Side-chain swaps in a minibinder against a MerR-type helix-turn-helix protein

The surface covered by the binder was mostly helical, with nonpolar patches set among charged and polar side chains. It belonged to an HTH MerR-type domain-containing protein from the Terrabacteria group, and the 92-residue minibinder met it mainly through its first, third and fourth helices. All structures and binding effects were computed, and none was measured.

Target sequence: MLKIRDFARLAEVSMTTLRYYDEIGLLKPIQVDPETGYRFYSMDQLPSLHRILAFKELGLGLTQIVEILNDGIAPEAVHEMLRLRQAQLQQQIQAEQE

Starting binder: MKIFSKREKIYLIRALLSDDPEEQARKFQRFFGKRLKRIRRRLKRGEEVSAKELRFVLRLLGFYVERAGSGSEEFKELYRMAEEAVMRKVRR

A model of the two together, with the target as the first chain:
């Protein structure tokens, strides 16, 4: 079980980012101390965090990432989001003409 | 810090659009396998691997490691090796 500071260092994100991800339901700590409110994370959550960060680097917004990770979103909607981003990236490469 | 080039982002999206886990794993191997194999070799030899290359492995294979019944045990092992290497750097 890892304190928020140590978990943030492993993924090279701020503690503020992790608190925000908790607030919006994107990545929840495995335990919150009921007395202090202190957040704890598990090493097993690192793959989930890295997926979130990869989606962000692909250019998706946090609202879209929450939707993708929810059980209720249709696979076709996920594919549509990704195809749109792919087209945008291809346009950027063509505009650079290199 | 930027981890993926624009072309690498396109390749990652193409793999993520795969309909099944086996096809996705084959695309990951096709698009990234040479680079991943080079990083794996360096890690096995105890060579220093940059923070950027370790993050490349972790962010790429994070999609892969959590999928049950999918993909190569080699990729899962590489993810764990990179994770361990990051832990050592953080402890310094």
């Amino acid at each position: 079980m890892l304190k928020i500071r140590d978990f943030a260092r492993l993924a090279e994100v701020s503690m503020t980012t992790l608190r925000y991800y908790d607030e919006i339901g994107l990545l929840k700590p495995i335990q919150v101390d009921p007395e202090t409110g202190y957040r704890f994370y598990s090493m097993d959550q690192l793959p989930s965090l890295h997926r979130i960060l990869a989606f962000k680097e692909l250019g998706l917004g946090l609202t879209q990432i929450v939707e993708i990770l929810n059980d209720g979103i249709a696979p076709e909607a996920v594919h549509e989001m990704l195809r749109l981003r792919q087209a945008q990236l291809q346009q950027q490469i063509q505009a650079e003409q290199e | 810090m930027k981890i993926f080039s624009k072309r690498e982002k396109i390749y990652l999206i193409r793999a993520l659009l795969s309909d099944d886990p086996e096809e996705q794993a084959r695309k990951f191997q096709r698009f990234f396998g040479k680079r991943l194999k080079r990083i794996r070799r360096r890690l096995k030899r105890g060579e220093e691997v940059s923070a950027k290359e370790l993050r490349f492995v972790l962010r790429l294979l994070g999609f892969y490691v959590e999928r049950a019944g999918s993909g190569s045990e080699e990729f899962k092992e590489l993810y764990r090796m990179a994770e361990e290497a990051v832990m050592r750097k953080v402890r310094r």

Each mutant was built on and compared with the reference, the best design up to that point. Swaps always refer to binder residues.

F4K+L12R came out behind in the prediction. In helix 1, R12 still lay against target L58 and added a salt bridge to target E57. In the preceding loop, however, binder residues 3 and 4 lost their packing and backbone hydrogen bonds to E57, which may have outweighed the new ion pair.

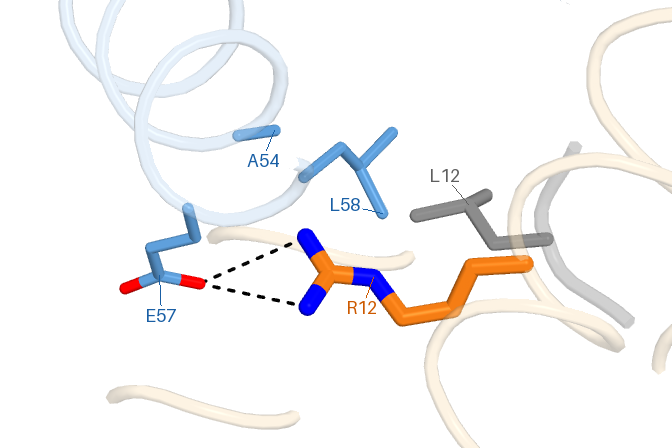
L12R is shown near target A54, E57 and L58, with the old side chain gray, the new one orange and target residues blue. Only one of the repeated predictions is pictured each time, with dashes for its possible hydrogen bonds; the description keeps to bonds found in a majority of the models.

A51Y left predicted binding essentially unchanged. Alanine in helix 3 had only grazed target E12, and the much larger tyrosine did no more.

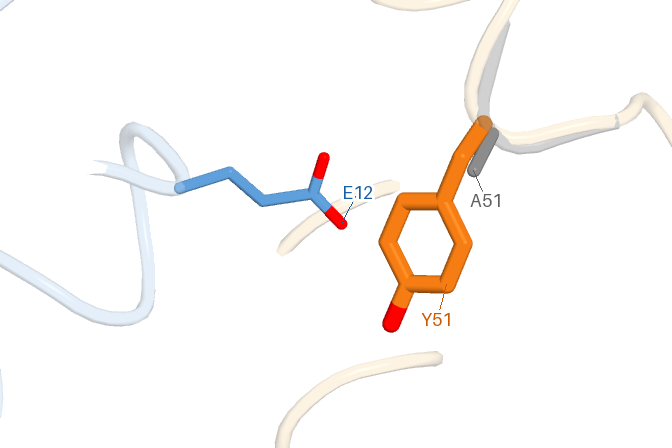
A51Y is shown near target E12.

F4Y was strongly disfavored by the calculation. Tyrosine still rested on target E57, but the backbone hydrogen bond made by F4 disappeared. The added hydroxyl may have shifted the loop out of position.

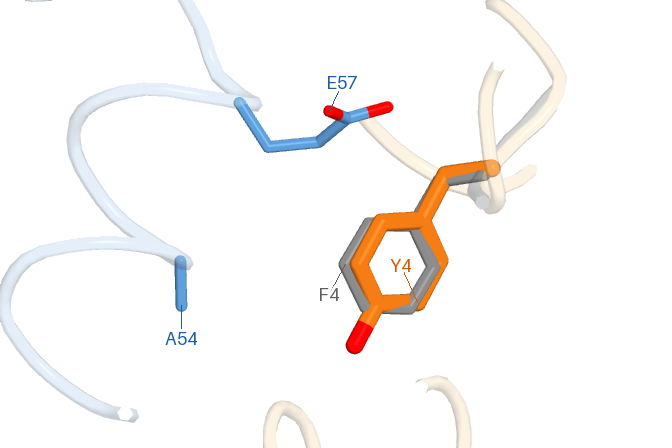
F4Y is shown near target A54 and E57.

R7F+I13E fell far behind in the prediction, and no reliable bound structure emerged. Both sites lay in helix 1, where R7 had merely brushed target I93, while I13 had nestled among target L58, L82, R85 and Q86. The cost of burying a carboxylate beside leucines is a likely explanation, although neither swap was tested alone.

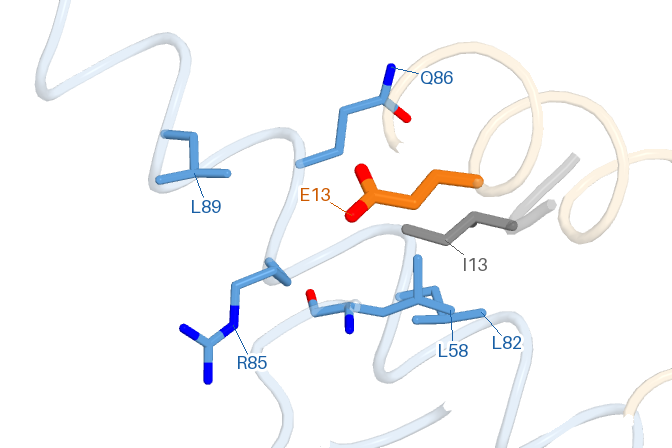
I13E is shown near target L58, L82, R85, Q86 and L89.

I13L+Y79F was predicted to bind more weakly. Leucine kept the same neighbors as isoleucine, whereas F79 in helix 4 stayed on target P47 but lost target H50. Either the missing hydroxyl or the altered branching at position 13 could have been responsible.

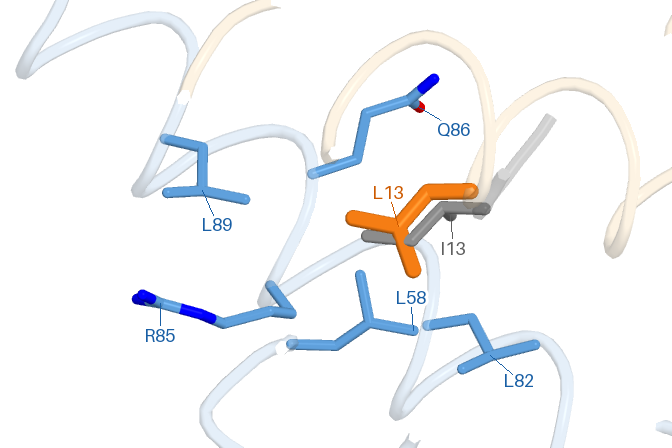
I13L is shown near target L58, L82, R85, Q86 and L89.

For A51E, the calculation showed no real difference. The glutamate sat close to the like charge of target E12, while hydrogen bonds appeared elsewhere, including one from binder Y79 to target H50. Such effects may have canceled, or this peripheral site may simply have mattered little.

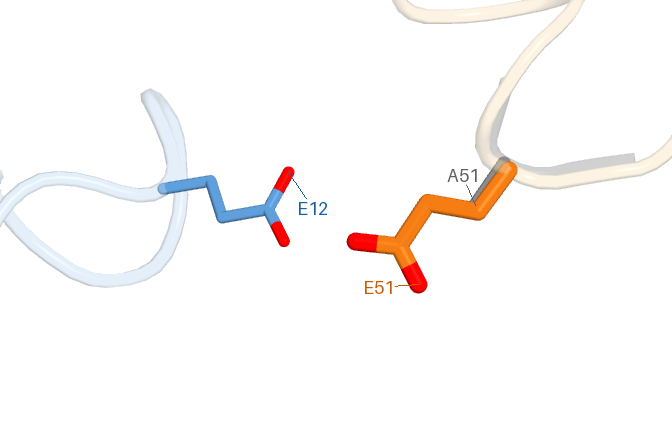
A51E is shown near target E12.

I10V came out level in the prediction. Valine covered target L89 and Q90 as isoleucine had, suggesting that the extra carbon was dispensable here in helix 1.

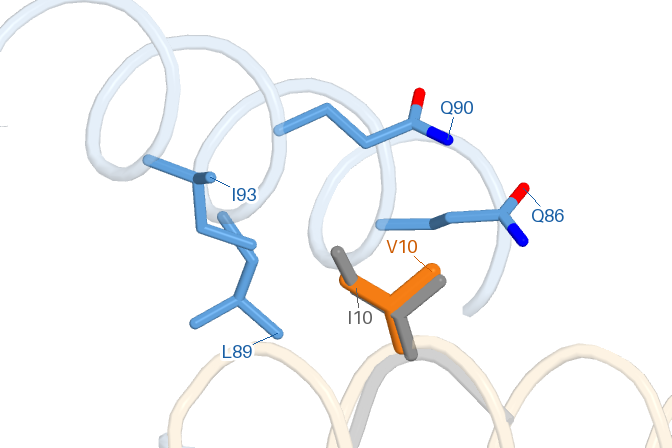
I10V is shown near target Q86, L89, Q90 and I93.

The calculation heavily disfavored L16V+V90F. In helix 1, V16 settled against target L82, which leucine had only skimmed. In helix 4, F90 kept target R9 and L10 and reached target D6, but the backbone hydrogen bond to R9 was lost. Binder F63 also left target R51, so the changes in shape may have disturbed the wider fit.

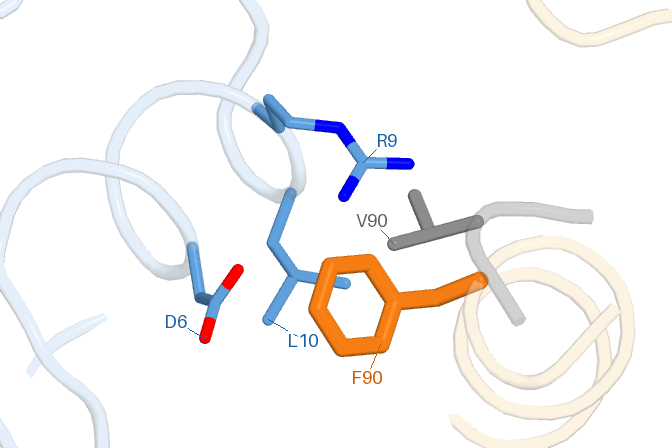
V90F is shown near target D6, R9 and L10.

F4S was predicted to bind much more weakly. Serine made no lasting contact with the target, and neighboring binder I3 stopped packing against target E57. A small polar side chain seemed unable to hold the loop in place.

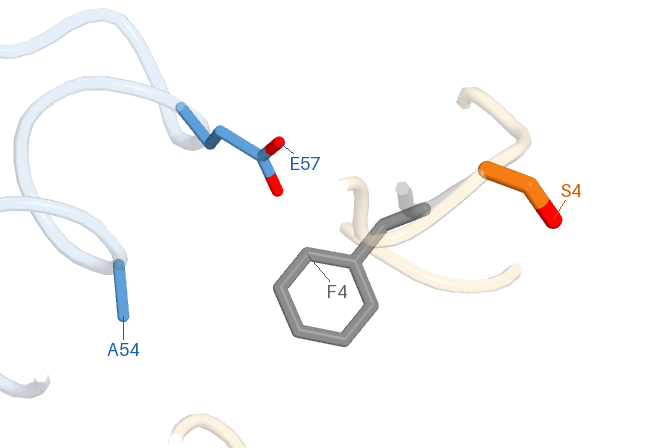
F4S is shown near target A54 and E57.

With F63W, predicted binding stayed about the same. The larger ring in helix 3 gave up target A54 but retained target R51 and F55, apparently preserving enough nonpolar contact.

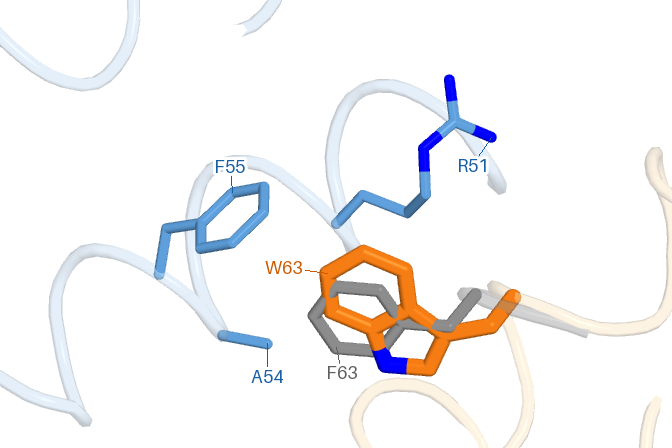
F63W is shown near target R51, A54 and F55.

G62S came out ahead in the prediction. Glycine in helix 3 had scarcely reached target P47 and R51. Serine packed against both and against target H50, and formed hydrogen bonds with R51, including one to its backbone. It probably filled a small gap while supplying a polar partner, and serine is also generally better suited to a helix than glycine. This mutant became the reference.

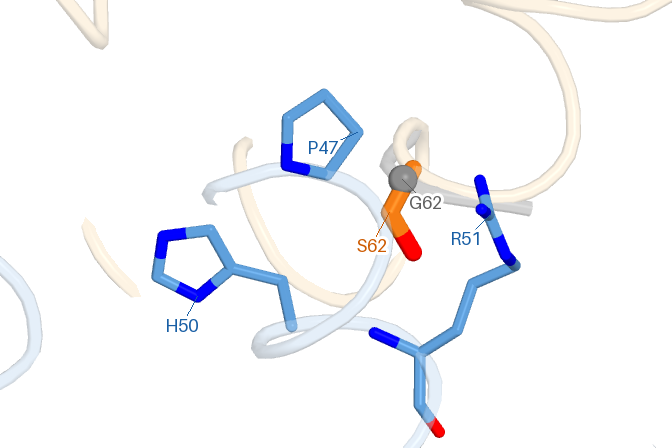
G62S is shown near target P47, H50 and R51.

K9R was neither favored nor disfavored by the calculation. Arginine in helix 1 stayed against target E57 and L58, but lost target L89 and the hydrogen bond to the E57 backbone, and approached the positive charge of target R85. The contacts do not explain why this cost so little.

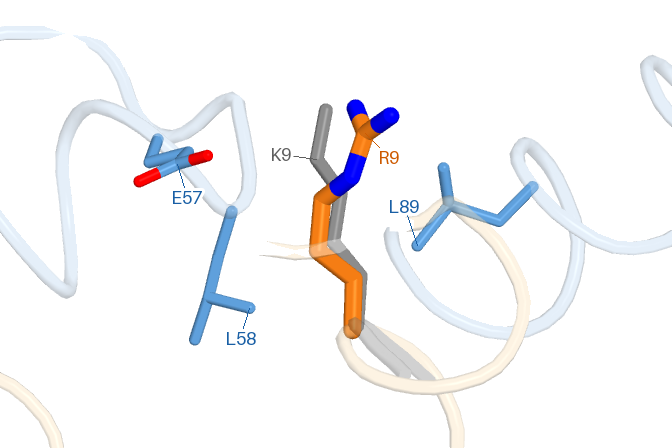
K9R is shown near target E57, L58 and L89.

V90L also made little difference to the prediction. Leucine lay on target R9 and L10 just as valine did, so this site appeared to accept a slightly larger aliphatic group.

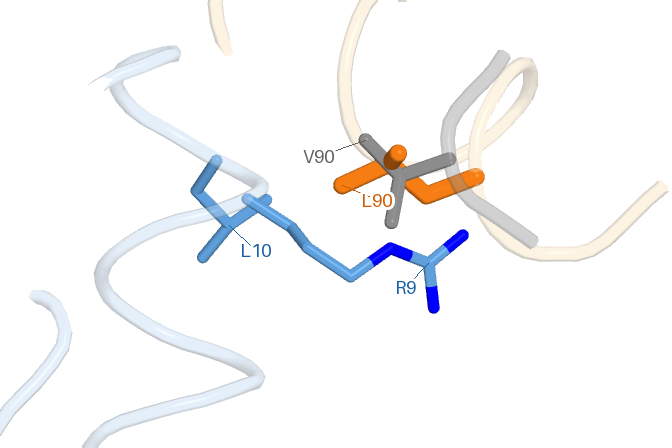
V90L is shown near target R9 and L10.

Predicted binding was far weaker for L16M+F63Y. Methionine reached target F55 and L82, but Y63 withdrew from target A54 and F55 and hardly met target R51. Binder S62 also lost its backbone hydrogen bond to R51. Since tryptophan had been tolerated, a poorly accommodated hydroxyl seems likelier than ring size as a cause, though L16M may have contributed.

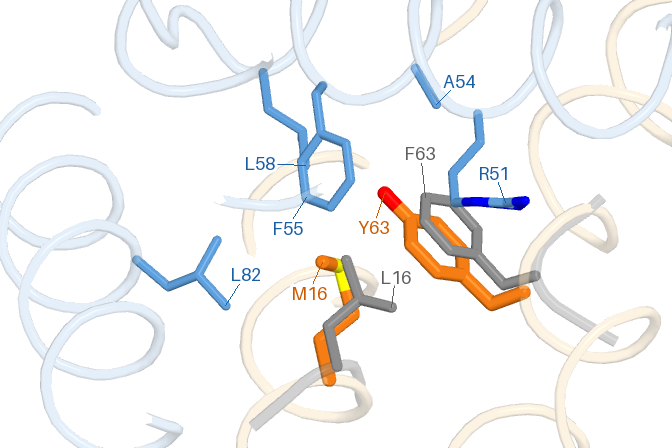
L16M and F63Y are shown near target R51, A54, F55, L58 and L82.

F4M+L58V roughly matched the reference in the calculation. V58 in helix 3 still touched target H50. M4 no longer packed on target E57 but kept the backbone hydrogen bond, which had vanished with lysine, tyrosine and serine. That bond may therefore have mattered more than the aromatic ring.

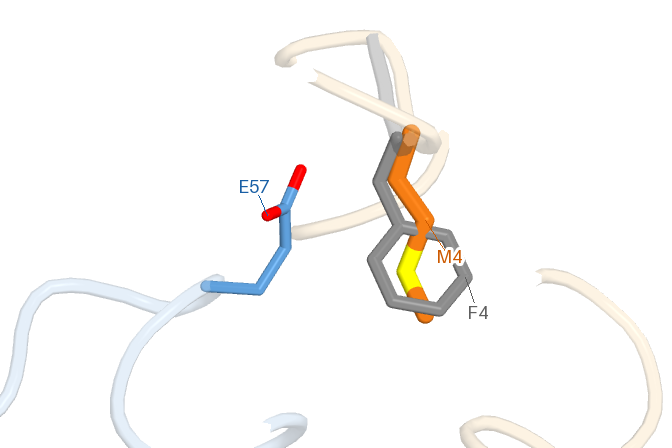
F4M is shown near target E57.

K9H+Y79V came out far behind in the prediction. Histidine retained the packing partners of lysine but not its hydrogen bond to the backbone of target E57. The short V79 lost steady contact with the target, and binder S62 lost both target P47 and its backbone hydrogen bond to target R51. Because K9R had shed the same E57 bond harmlessly, the loss around P47 is a plausible cause, though not an isolated one.

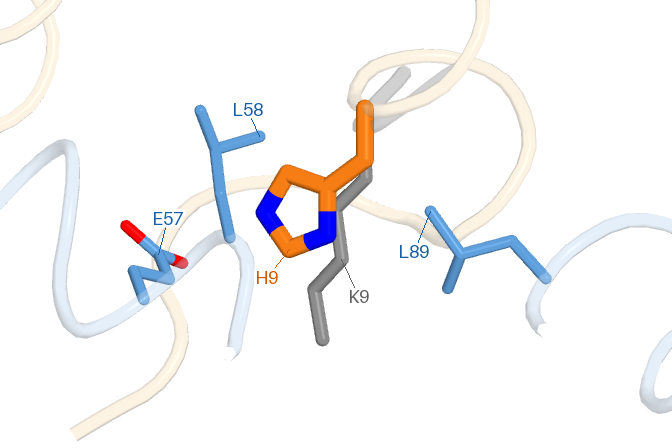
K9H is shown near target E57, L58 and L89.

The calculation disfavored R7I+K9I. In the reference, R7 now rested on target I93, which I7 hardly reached. I9 kept target L58 and L89 but left target E57 altogether. Shortening these side chains and removing their charges may have loosened helix 1.

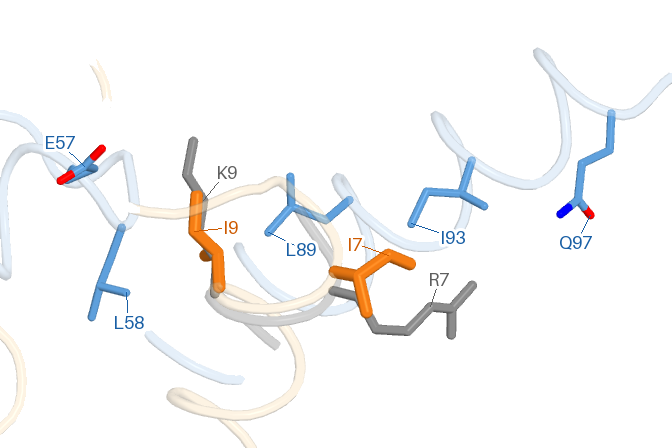
K9I and R7I are shown near target E57, L58, L89, I93 and Q97.

R14E+R59L was predicted to bind more tightly. In helix 1, E14 hydrogen-bonded to target Q86, which arginine had only grazed, and binder I10 gained packing and a backbone hydrogen bond there too. In helix 3, L59 gave up a salt bridge to target E57 but extended its packing from target L53 to H50 and A54. Leucine plausibly suited this largely nonpolar patch, although the gain cannot be assigned to either swap alone. Both were carried forward.

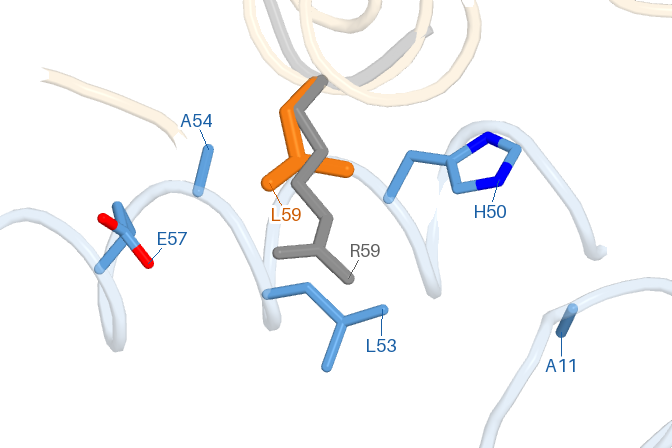
R59L is shown near target A11, H50, L53, A54 and E57.

The best design overall was thus R14E+R59L+G62S, which came out ahead of the starting binder and had a confidently predicted interface.

Final binder: MKIFSKREKIYLIEALLSDDPEEQARKFQRFFGKRLKRIRRRLKRGEEVSAKELRFVLLLLSFYVERAGSGSEEFKELYRMAEEAVMRKVRR

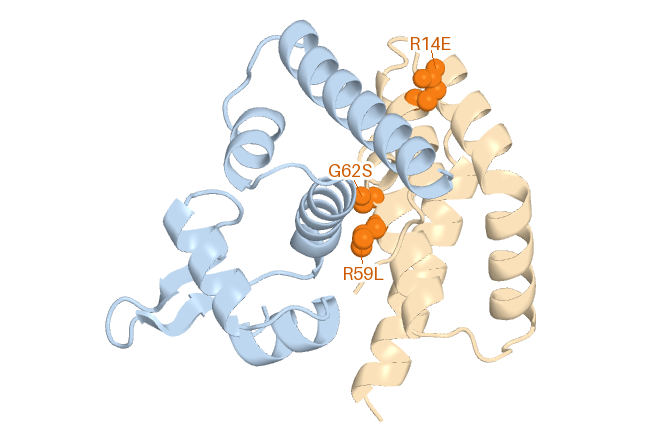
The final complex is shown with the target pale blue, the binder pale orange and the side chains that differ from the start as orange spheres.

For this target, the predictions favored nonpolar packing supported by well-placed hydrogen bonds. On the binder, that meant phenylalanine or methionine at position 4, keeping the backbone bond to target E57, and isoleucine at 13, against target L58 and L82. Lysine or arginine suited position 9, and isoleucine or valine suited 10. Around target P47 to F55, the preferred set was serine at 62, phenylalanine or tryptophan at 63 and tyrosine at 79, with leucine at 59 favored together with glutamate at 14 facing target Q86. Valine or leucine at 90 covered target R9 and L10, while position 51 offered no gain.

The clearest swaps to avoid were tyrosine and serine at 4. On the weaker evidence of paired swaps, the predictions also argued against charge at 13, tyrosine at 63, valine at 79, phenylalanine at 90 and replacing L16.